# Interface mutations in a minibinder against an HxlR-type protein

A proline in one of the target's helices offers its rigid, nonpolar ring to the binder, amid small hydrophobic and polar side chains flanked by glutamates. The target was a bacterial HTH hxlR-type domain-containing protein, and the binder was a helical miniprotein of 94 residues. All structures and binding effects described here were predicted by computation, and none was measured.

Target sequence: MDTPDICPPVQGNYRCHFELTLQLIGGKWKLLVIYFLSLQEVIRFSQLRRSLPEISERMLVRQLRELEEDGLVHRKVYGTVPPRVDYSLTPLGVSLVPIMESLKAWGNMYEKSRSQTDPDHGDAKSAGSGL

Starting binder sequence: SNMTRKQLKTLLEVLVQTFRESGEDELLERAFELYELADKDVAKAEEENKKFLETPKVAKFLRGNPGYVRILKSIASHYSKYFENFFEEILAEN

Structure prediction before any mutation:
């Protein structure tokens, strides 16, 4: 029996390009890292660390390494002692920006939908005057 | 087309990173200038970017680098029919 036609047949280690996308940018942290990298042309590791305090340093290093290996992030080491390391998005990494904008918009719509269908008791009716 | 500041800066960021990755220092410098101009005057920056993309040096670079042009078209398809068509025409010409 044929599978549902959600993802057409593909080559390589994925069933379709949606699965490929999940392999590249899926998980808790990669899109957030890409988002913060998209806010500045170049960012130092220490700045990125401060922007994402909830991620451990070891996990952030792992995320950045994987993103670099997948061609989404560029890493540059300057010749200081100790070395300064800067990160930026590749052209391919920047191409994810409009996609992240759509995901953010969907999240906003989701939040508003739930707030309007399940309001708090004290605020079910706005306290504003009937101006 | 009339792109927002954010949209134009994203398109220009792709150009900046493209020229940085390819080692095109003069093109990189100009793309940075347009990126900064977009903060001051979005419409002028967009018009100057159209002129920039049509210069002989940029046109030669884009025709020689269809992979980058596909990335640029992908960004443009979200923001600007003008730039989407511009990059599509380059791809159609080889």
């Amino acid at each position: 029996m044929d599978t549902p036609d959600i993802c057409p047949p593909v080559q390589g280690n994925y069933r379709c390009h949606f699965e490929l996308t999940l392999q590249l940018i899926g998980g808790k942290w990669k899109l957030l890292v890409i988002y913060f990298l998209s806010l500045q042309e170049v960012i130092r590791f220490s700045q990125l660390r401060r922007s994402l305090p909830e991620i451990s340093e070891r996990m952030l290093v792992r995320q950045l390494r994987e993103l670099e290996e997948d061609g989404l992030v560029h890493r540059k080491v300057y010749g200081t002692v100790p070395p300064r390391v800067d990160y930026s998005l590749t052209p391919l990494g920047v191409s994810l920006v409009p996609i992240m904008e759509s995901l953010k918009a969907w999240g906003n719509m989701y939040e508003k939908s739930r707030s309007q269908t399940d309001p708090d008791h004290g605020d079910a009716k706005s306290a504003g005057s009937g101006l | 087309s009339n792109m927002t500041r954010k949209q134009l800066k994203t398109l220009l960021e792709v150009l900046v990173q493209t020229f940085r990755e390819s080692g095109e220092d003069e093109l990189l410098e100009r793309a940075f200038e347009l990126y900064e101009l977009a903060d001051k005057d979005v419409a002028k920056a967009e018009e100057e970017n159209k002129k920039f993309l049509e210069t002989p040096k940029v046109a030669k670079f884009l025709r020689g680098n269809p992979g980058y042009v596909r990335i640029l078209k992908s960004i443009a398809s979200h923001y600007s029919k003008y730039f989407e068509n511009f990059f599509e025409e380059i791809l159609a010409e080889n």

In the starting model, binder helices 1 and 5 lay against the target's helical stretch from P91 to E101, while helices 1 and 2 reached target E41 in a loop. Each candidate carried one mutation in the binder, made on the best design so far.

## The middle of helix 1

Mutating E to L at position 13 gave a large predicted gain. The glutamate had rested against target V94, and leucine kept that contact while also reaching S38. Binder I75 moved from target P98 to V94, and binder Y79 added packing against target E101. A nonpolar side chain probably suited the valine surface better than a carboxylate did. L13 was carried forward.

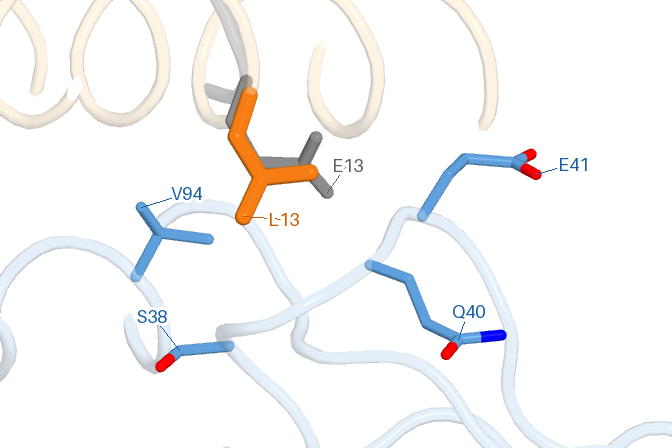
E to L at position 13, with the old side chain in gray, the new one in orange, and target S38, Q40, E41 and V94 in blue. These views use one predicted model apiece and draw its polar contacts as dashes; the discussion ignores those that don't recur across predictions.

With V to Y at position 16, the modelled interaction got weaker. Valine had only grazed target E41, whereas tyrosine lay against it. Binder R20 lost its salt bridge to that glutamate and turned to target H74, suggesting that the ring displaced a charged partner. V16 stayed.

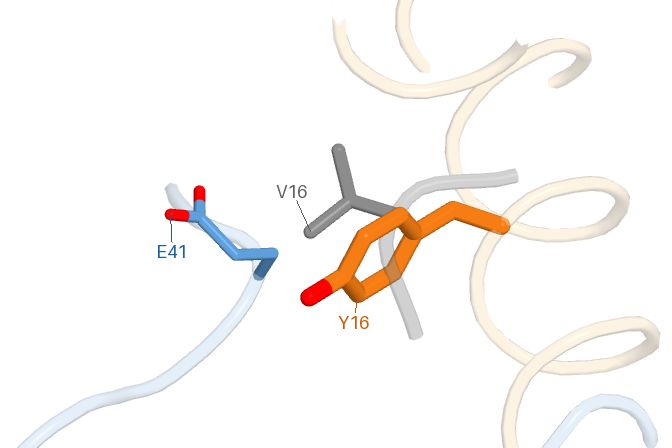
V to Y at position 16, beside target E41.

The mutation V to A at position 14 was predicted to be advantageous. Valine had touched target P91 and V94, but alanine touched only V94, and the salt bridge from binder R20 to target E41 also disappeared. The smaller side chain may have let the helix settle more comfortably despite these losses. The best design so far now held L13 and A14.

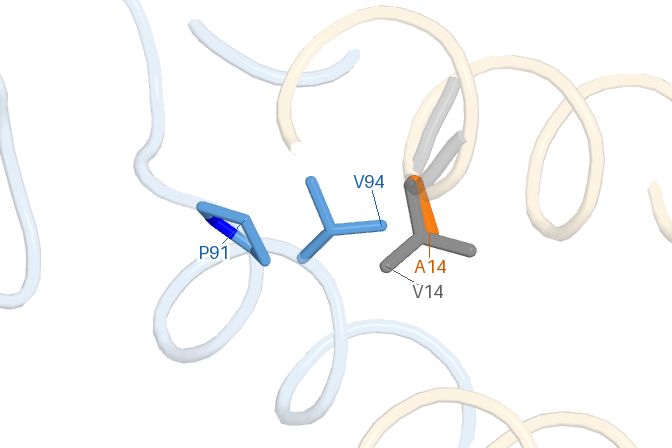
V to A at position 14, with target P91 and V94.

A large predicted loss followed from Q to V at position 17. In the best design so far, glutamine touched target P91 and hydrogen-bonded to the backbone of E41. Valine kept only the proline contact, the binder shifted, and its K6 lost a salt bridge to target E101. The missing amide had probably helped position the helix.

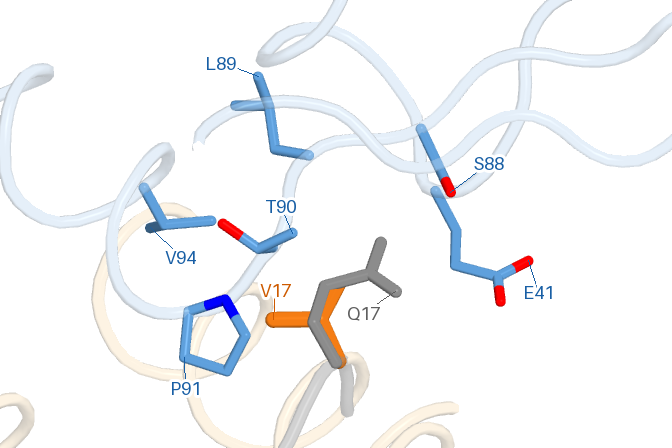
Q to V at position 17, with target E41, S88 to P91, and V94.

## Helix 5 at target P98

Changing H to R at position 78 was predicted to be severely damaging. Histidine had lain against target P98, but the arginine candidate could not be placed reliably on the target. A compact ring may fit the proline better than a long, charged chain, although no dependable new contacts were available to support this.

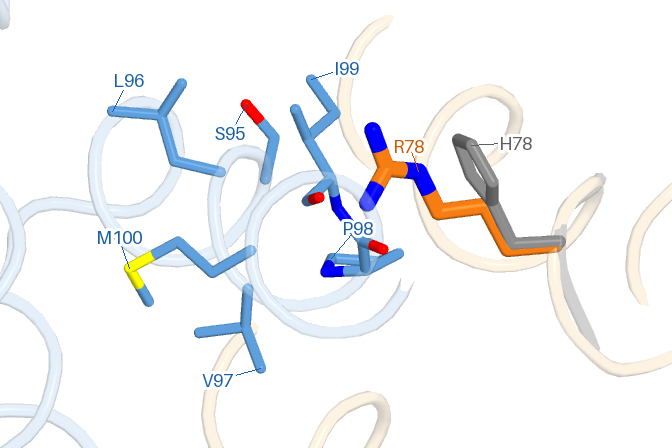
H to R at position 78, laid onto the earlier design's pose, with target S95 to M100.

## Helix 1 between target E41, P91 and V94

The candidate with T to W at position 18 showed a predicted loss. Both side chains made only marginal contact with target P91, so the large indole added no evident packing. The contacts did not explain the decline.

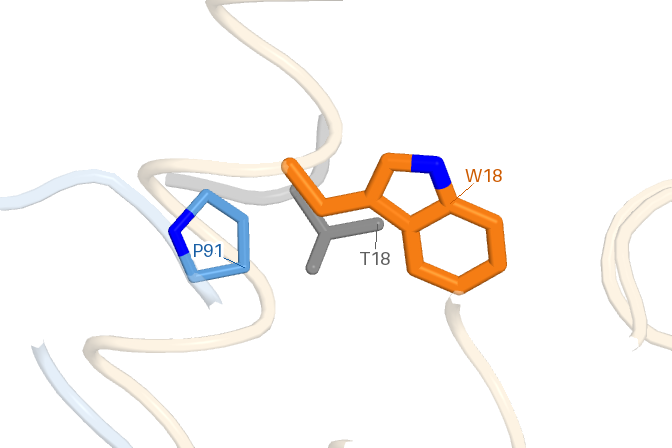
T to W at position 18, near target P91.

The modelled interaction weakened with L to Y at position 13. Leucine had by then been touching target S38, E41 and V94. Tyrosine gave up S38 and added a hydrogen bond to the E41 backbone. Binder Q17 lost its own bond to that backbone and bonded to target S88 and L89 instead, while binder E21 bonded to target H74. Since leucine outperformed both glutamate and tyrosine, aliphatic fit seemed to matter more here than extra polar contacts.

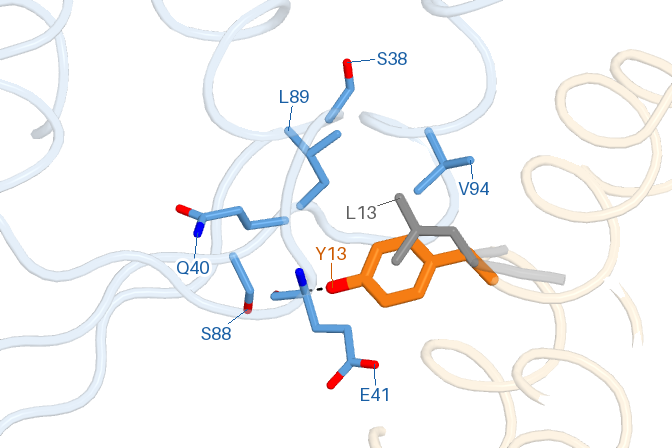
L to Y at position 13, with target S38, Q40, E41, S88, L89 and V94.

Mutating A to M at position 14 brought a large predicted loss. Methionine touched target P91 as well as V94, and binder Q17 gained contact with target L89. As with valine, reaching the proline from this position went with a poorer result, which suggested crowding.

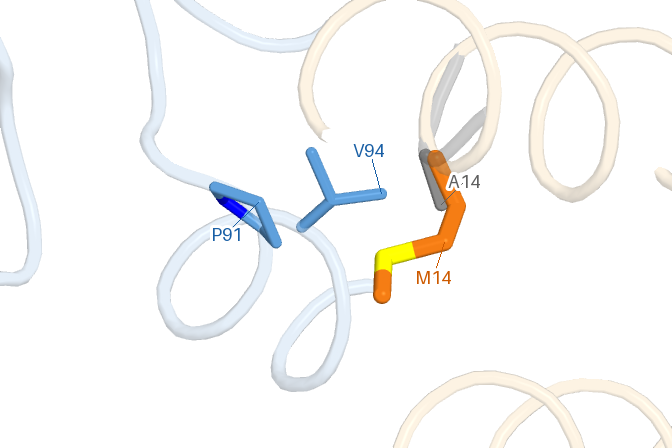
A to M at position 14, against target P91 and V94.

The mutation Q to M at position 17 was predicted to be damaging. Methionine lay against target E41 and P91 but could not replace the backbone hydrogen bond, and binder L13 lost touch with target S38. Its length may explain why it cost less than valine, while both losses pointed to a role for the glutamine amide.

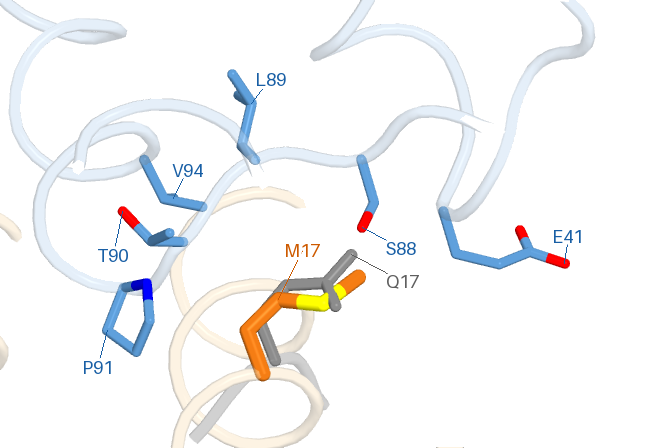
Q to M at position 17, with target E41, S88 to P91, and V94.

With A to K at position 14, the modelled interaction became much weaker. Alanine had sat against target V94, whereas the lysine candidate had no dependable binding arrangement. A long, charged side chain was probably hard to accommodate where valine and methionine already seemed too large.

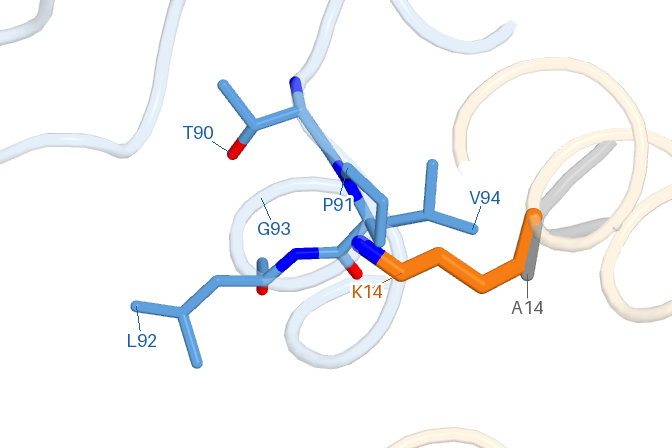
A to K at position 14, laid onto the earlier design's pose, with target T90 to V94.

## Helices 1 and 5 along target P91 to S95

Changing I to E at position 75, in helix 5, produced a large predicted loss. Isoleucine had covered target V94 and S95, and with glutamate the position of the binder became uncertain. The likely cost was replacing hydrophobic packing with a partly buried charge.

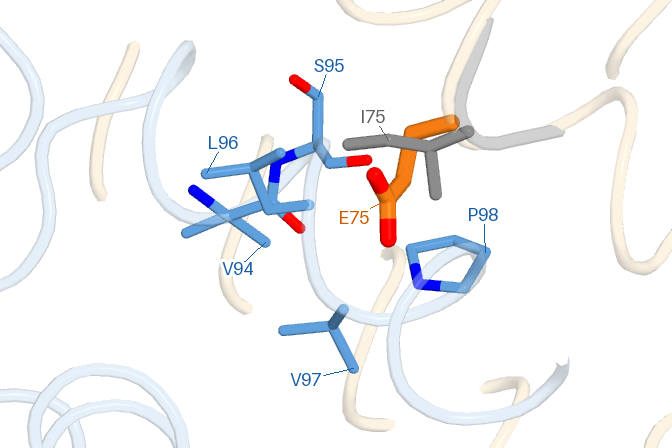
I to E at position 75, laid onto the earlier design's pose, with target V94 to P98.

In helix 1, E to V at position 21 was predicted to be tolerated, with essentially no change. Both residues touched target P91, suggesting that this contact relied on side-chain carbons more than on charge. The mutation was not carried forward.

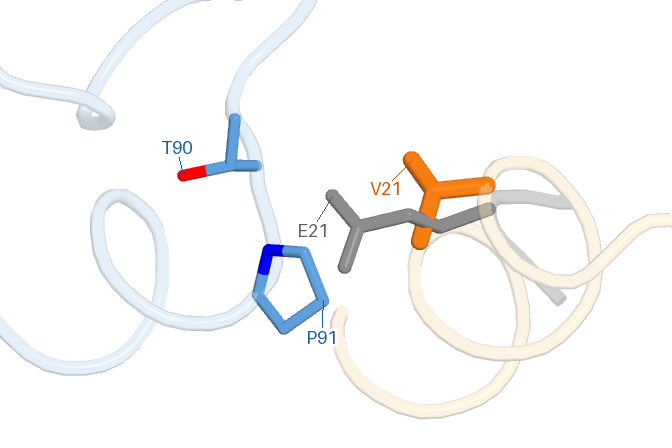
E to V at position 21, beside target T90 and P91.

The mutation Y to F at position 68, in helix 5, left the modelled interaction about as strong as before. Either ring rested on target P91, so the hydroxyl appeared dispensable. The best design so far kept Y68.

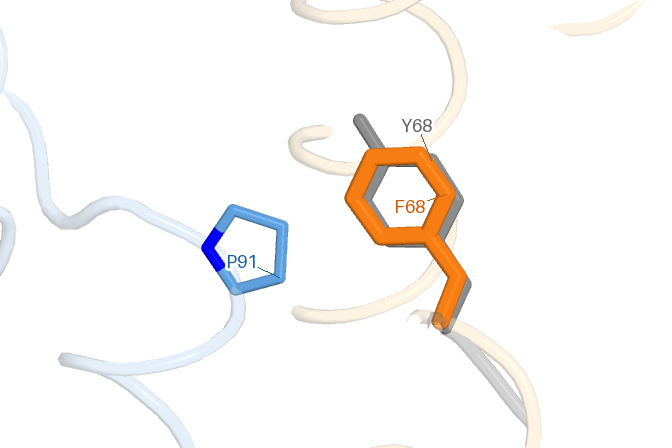
Y to F at position 68, against target P91.

For E to D at position 21, the result was a predicted loss. Aspartate preserved both the charge and the contact with target P91, leaving no obvious cause. Given that valine was tolerated, the shorter acid may have offered too little nonpolar surface or held its charge too near the ring.

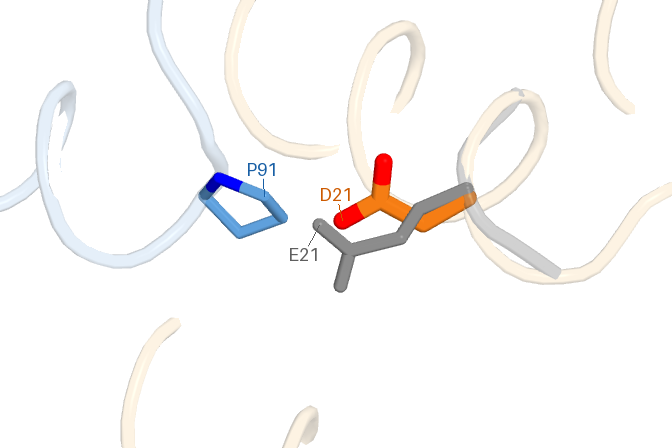
E to D at position 21, with the old binder laid onto the new pose beside target P91.

## The edge at target E101

Mutating Y to F at position 79, in helix 5, weakened the modelled interaction. Tyrosine had touched target P98 and E101 and hydrogen-bonded to the glutamate, whereas phenylalanine retained only P98. Unlike the hydroxyl at position 68, this one had an acceptor on the target, which probably accounted for its value.

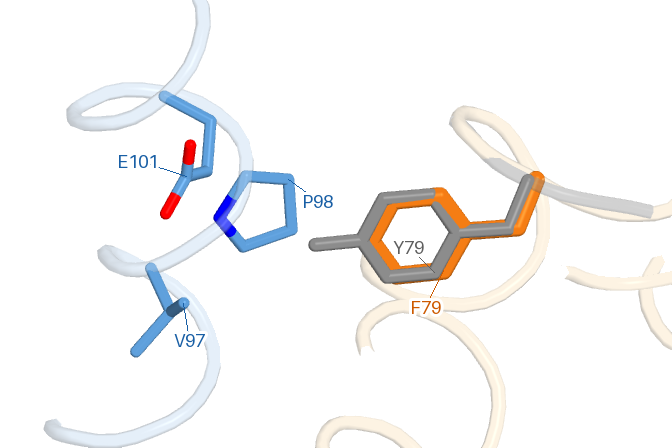
Y to F at position 79, with target V97, P98 and E101.

Early in helix 1, K to G at position 6 was predicted to be roughly neutral. The lysine's salt bridge to target E101 vanished, and glycine made no lasting contact. Binder R20 regained its bridge to target E41, which may have compensated. K6 was retained.

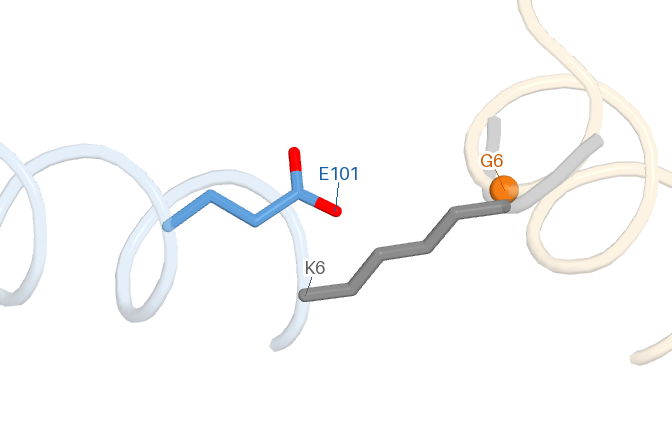
K to G at position 6, near target E101.

## The loop at target E41

The mutation R to Y at position 20, in helix 1, was predicted to be strongly damaging. Arginine had only brushed target E41 and V42 in the best design so far. Tyrosine lay against target H74 instead, and binder Q17 picked up target L89. Removing a positive charge near the acidic loop may have contributed, but such faint contacts did not explain the size of the loss.

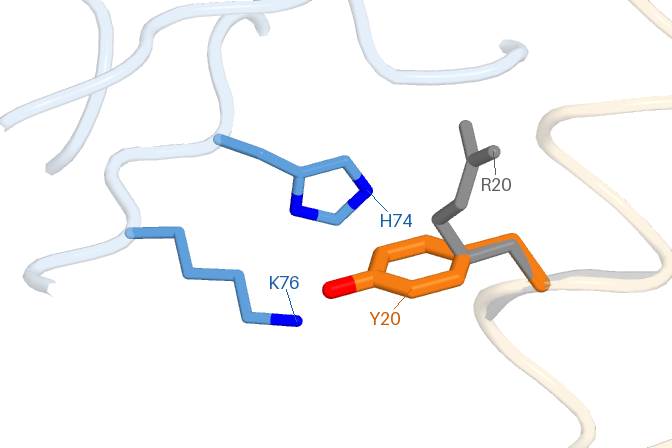
R to Y at position 20, with the old binder laid onto the new pose beside target H74 and K76.

With F to R at position 32, in helix 2, the modelled interaction got stronger. Phenylalanine had simply leaned on target E41, whereas arginine kept the contact and added a salt bridge. Binder R20 also bridged to that glutamate again, and binder Q17 gained packing against target L89. A cation probably complemented the acidic loop better than a neutral ring. R32 was kept.

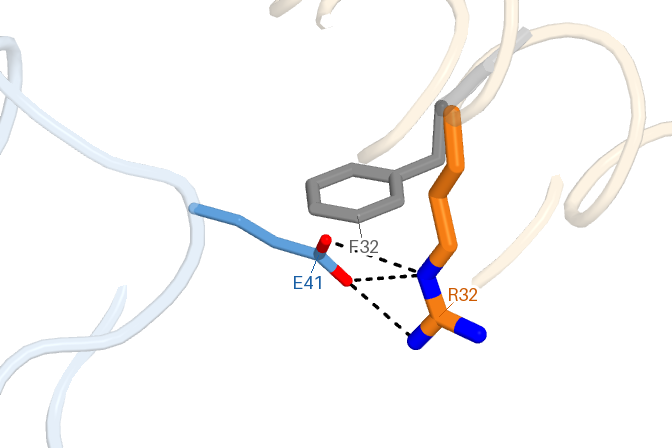
F to R at position 32, beside target E41.

## The whole interface

The best design overall combined E to L at position 13, V to A at position 14 and F to R at position 32. It showed a large predicted gain over the start, and its interface was modelled with confidence.

Final binder sequence: SNMTRKQLKTLLLALVQTFRESGEDELLERARELYELADKDVAKAEEENKKFLETPKVAKFLRGNPGYVRILKSIASHYSKYFENFFEEILAEN

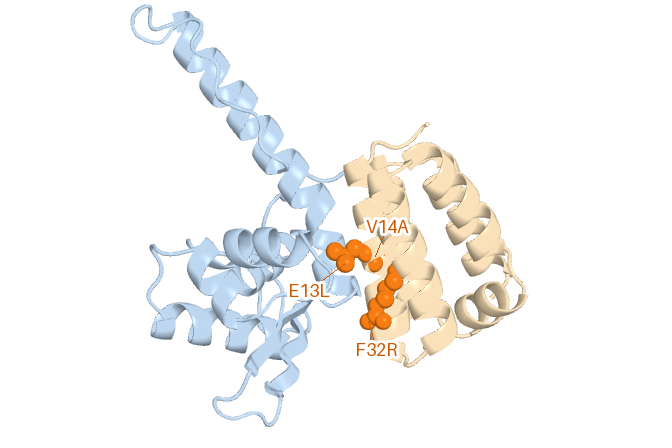
The final complex, with the target in pale blue, the binder in pale orange, and side chains that differ from the start as orange spheres.

Around target V94, the predictions favor nonpolar binder side chains of closely matched size: leucine at position 13, a small alanine at 14 and isoleucine at 75. They also favor glutamine at binder position 17 to bond with the backbone of target E41, and arginines at 20 and 32 near its carboxylate. At the other end, they favor binder H78 against target P98 and a tyrosine at binder position 79 whose hydroxyl reaches target E101.

Binder positions 6, 21 and 68 appear more permissive, accepting glycine, valine and phenylalanine respectively. The predictions disfavor bulk at positions 14, 16 and 18, acidic residues at 13 and 75, tyrosine at 13 or 20, aspartate at 21, arginine at 78, and removal of the hydrogen-bonding groups at 17 and 79.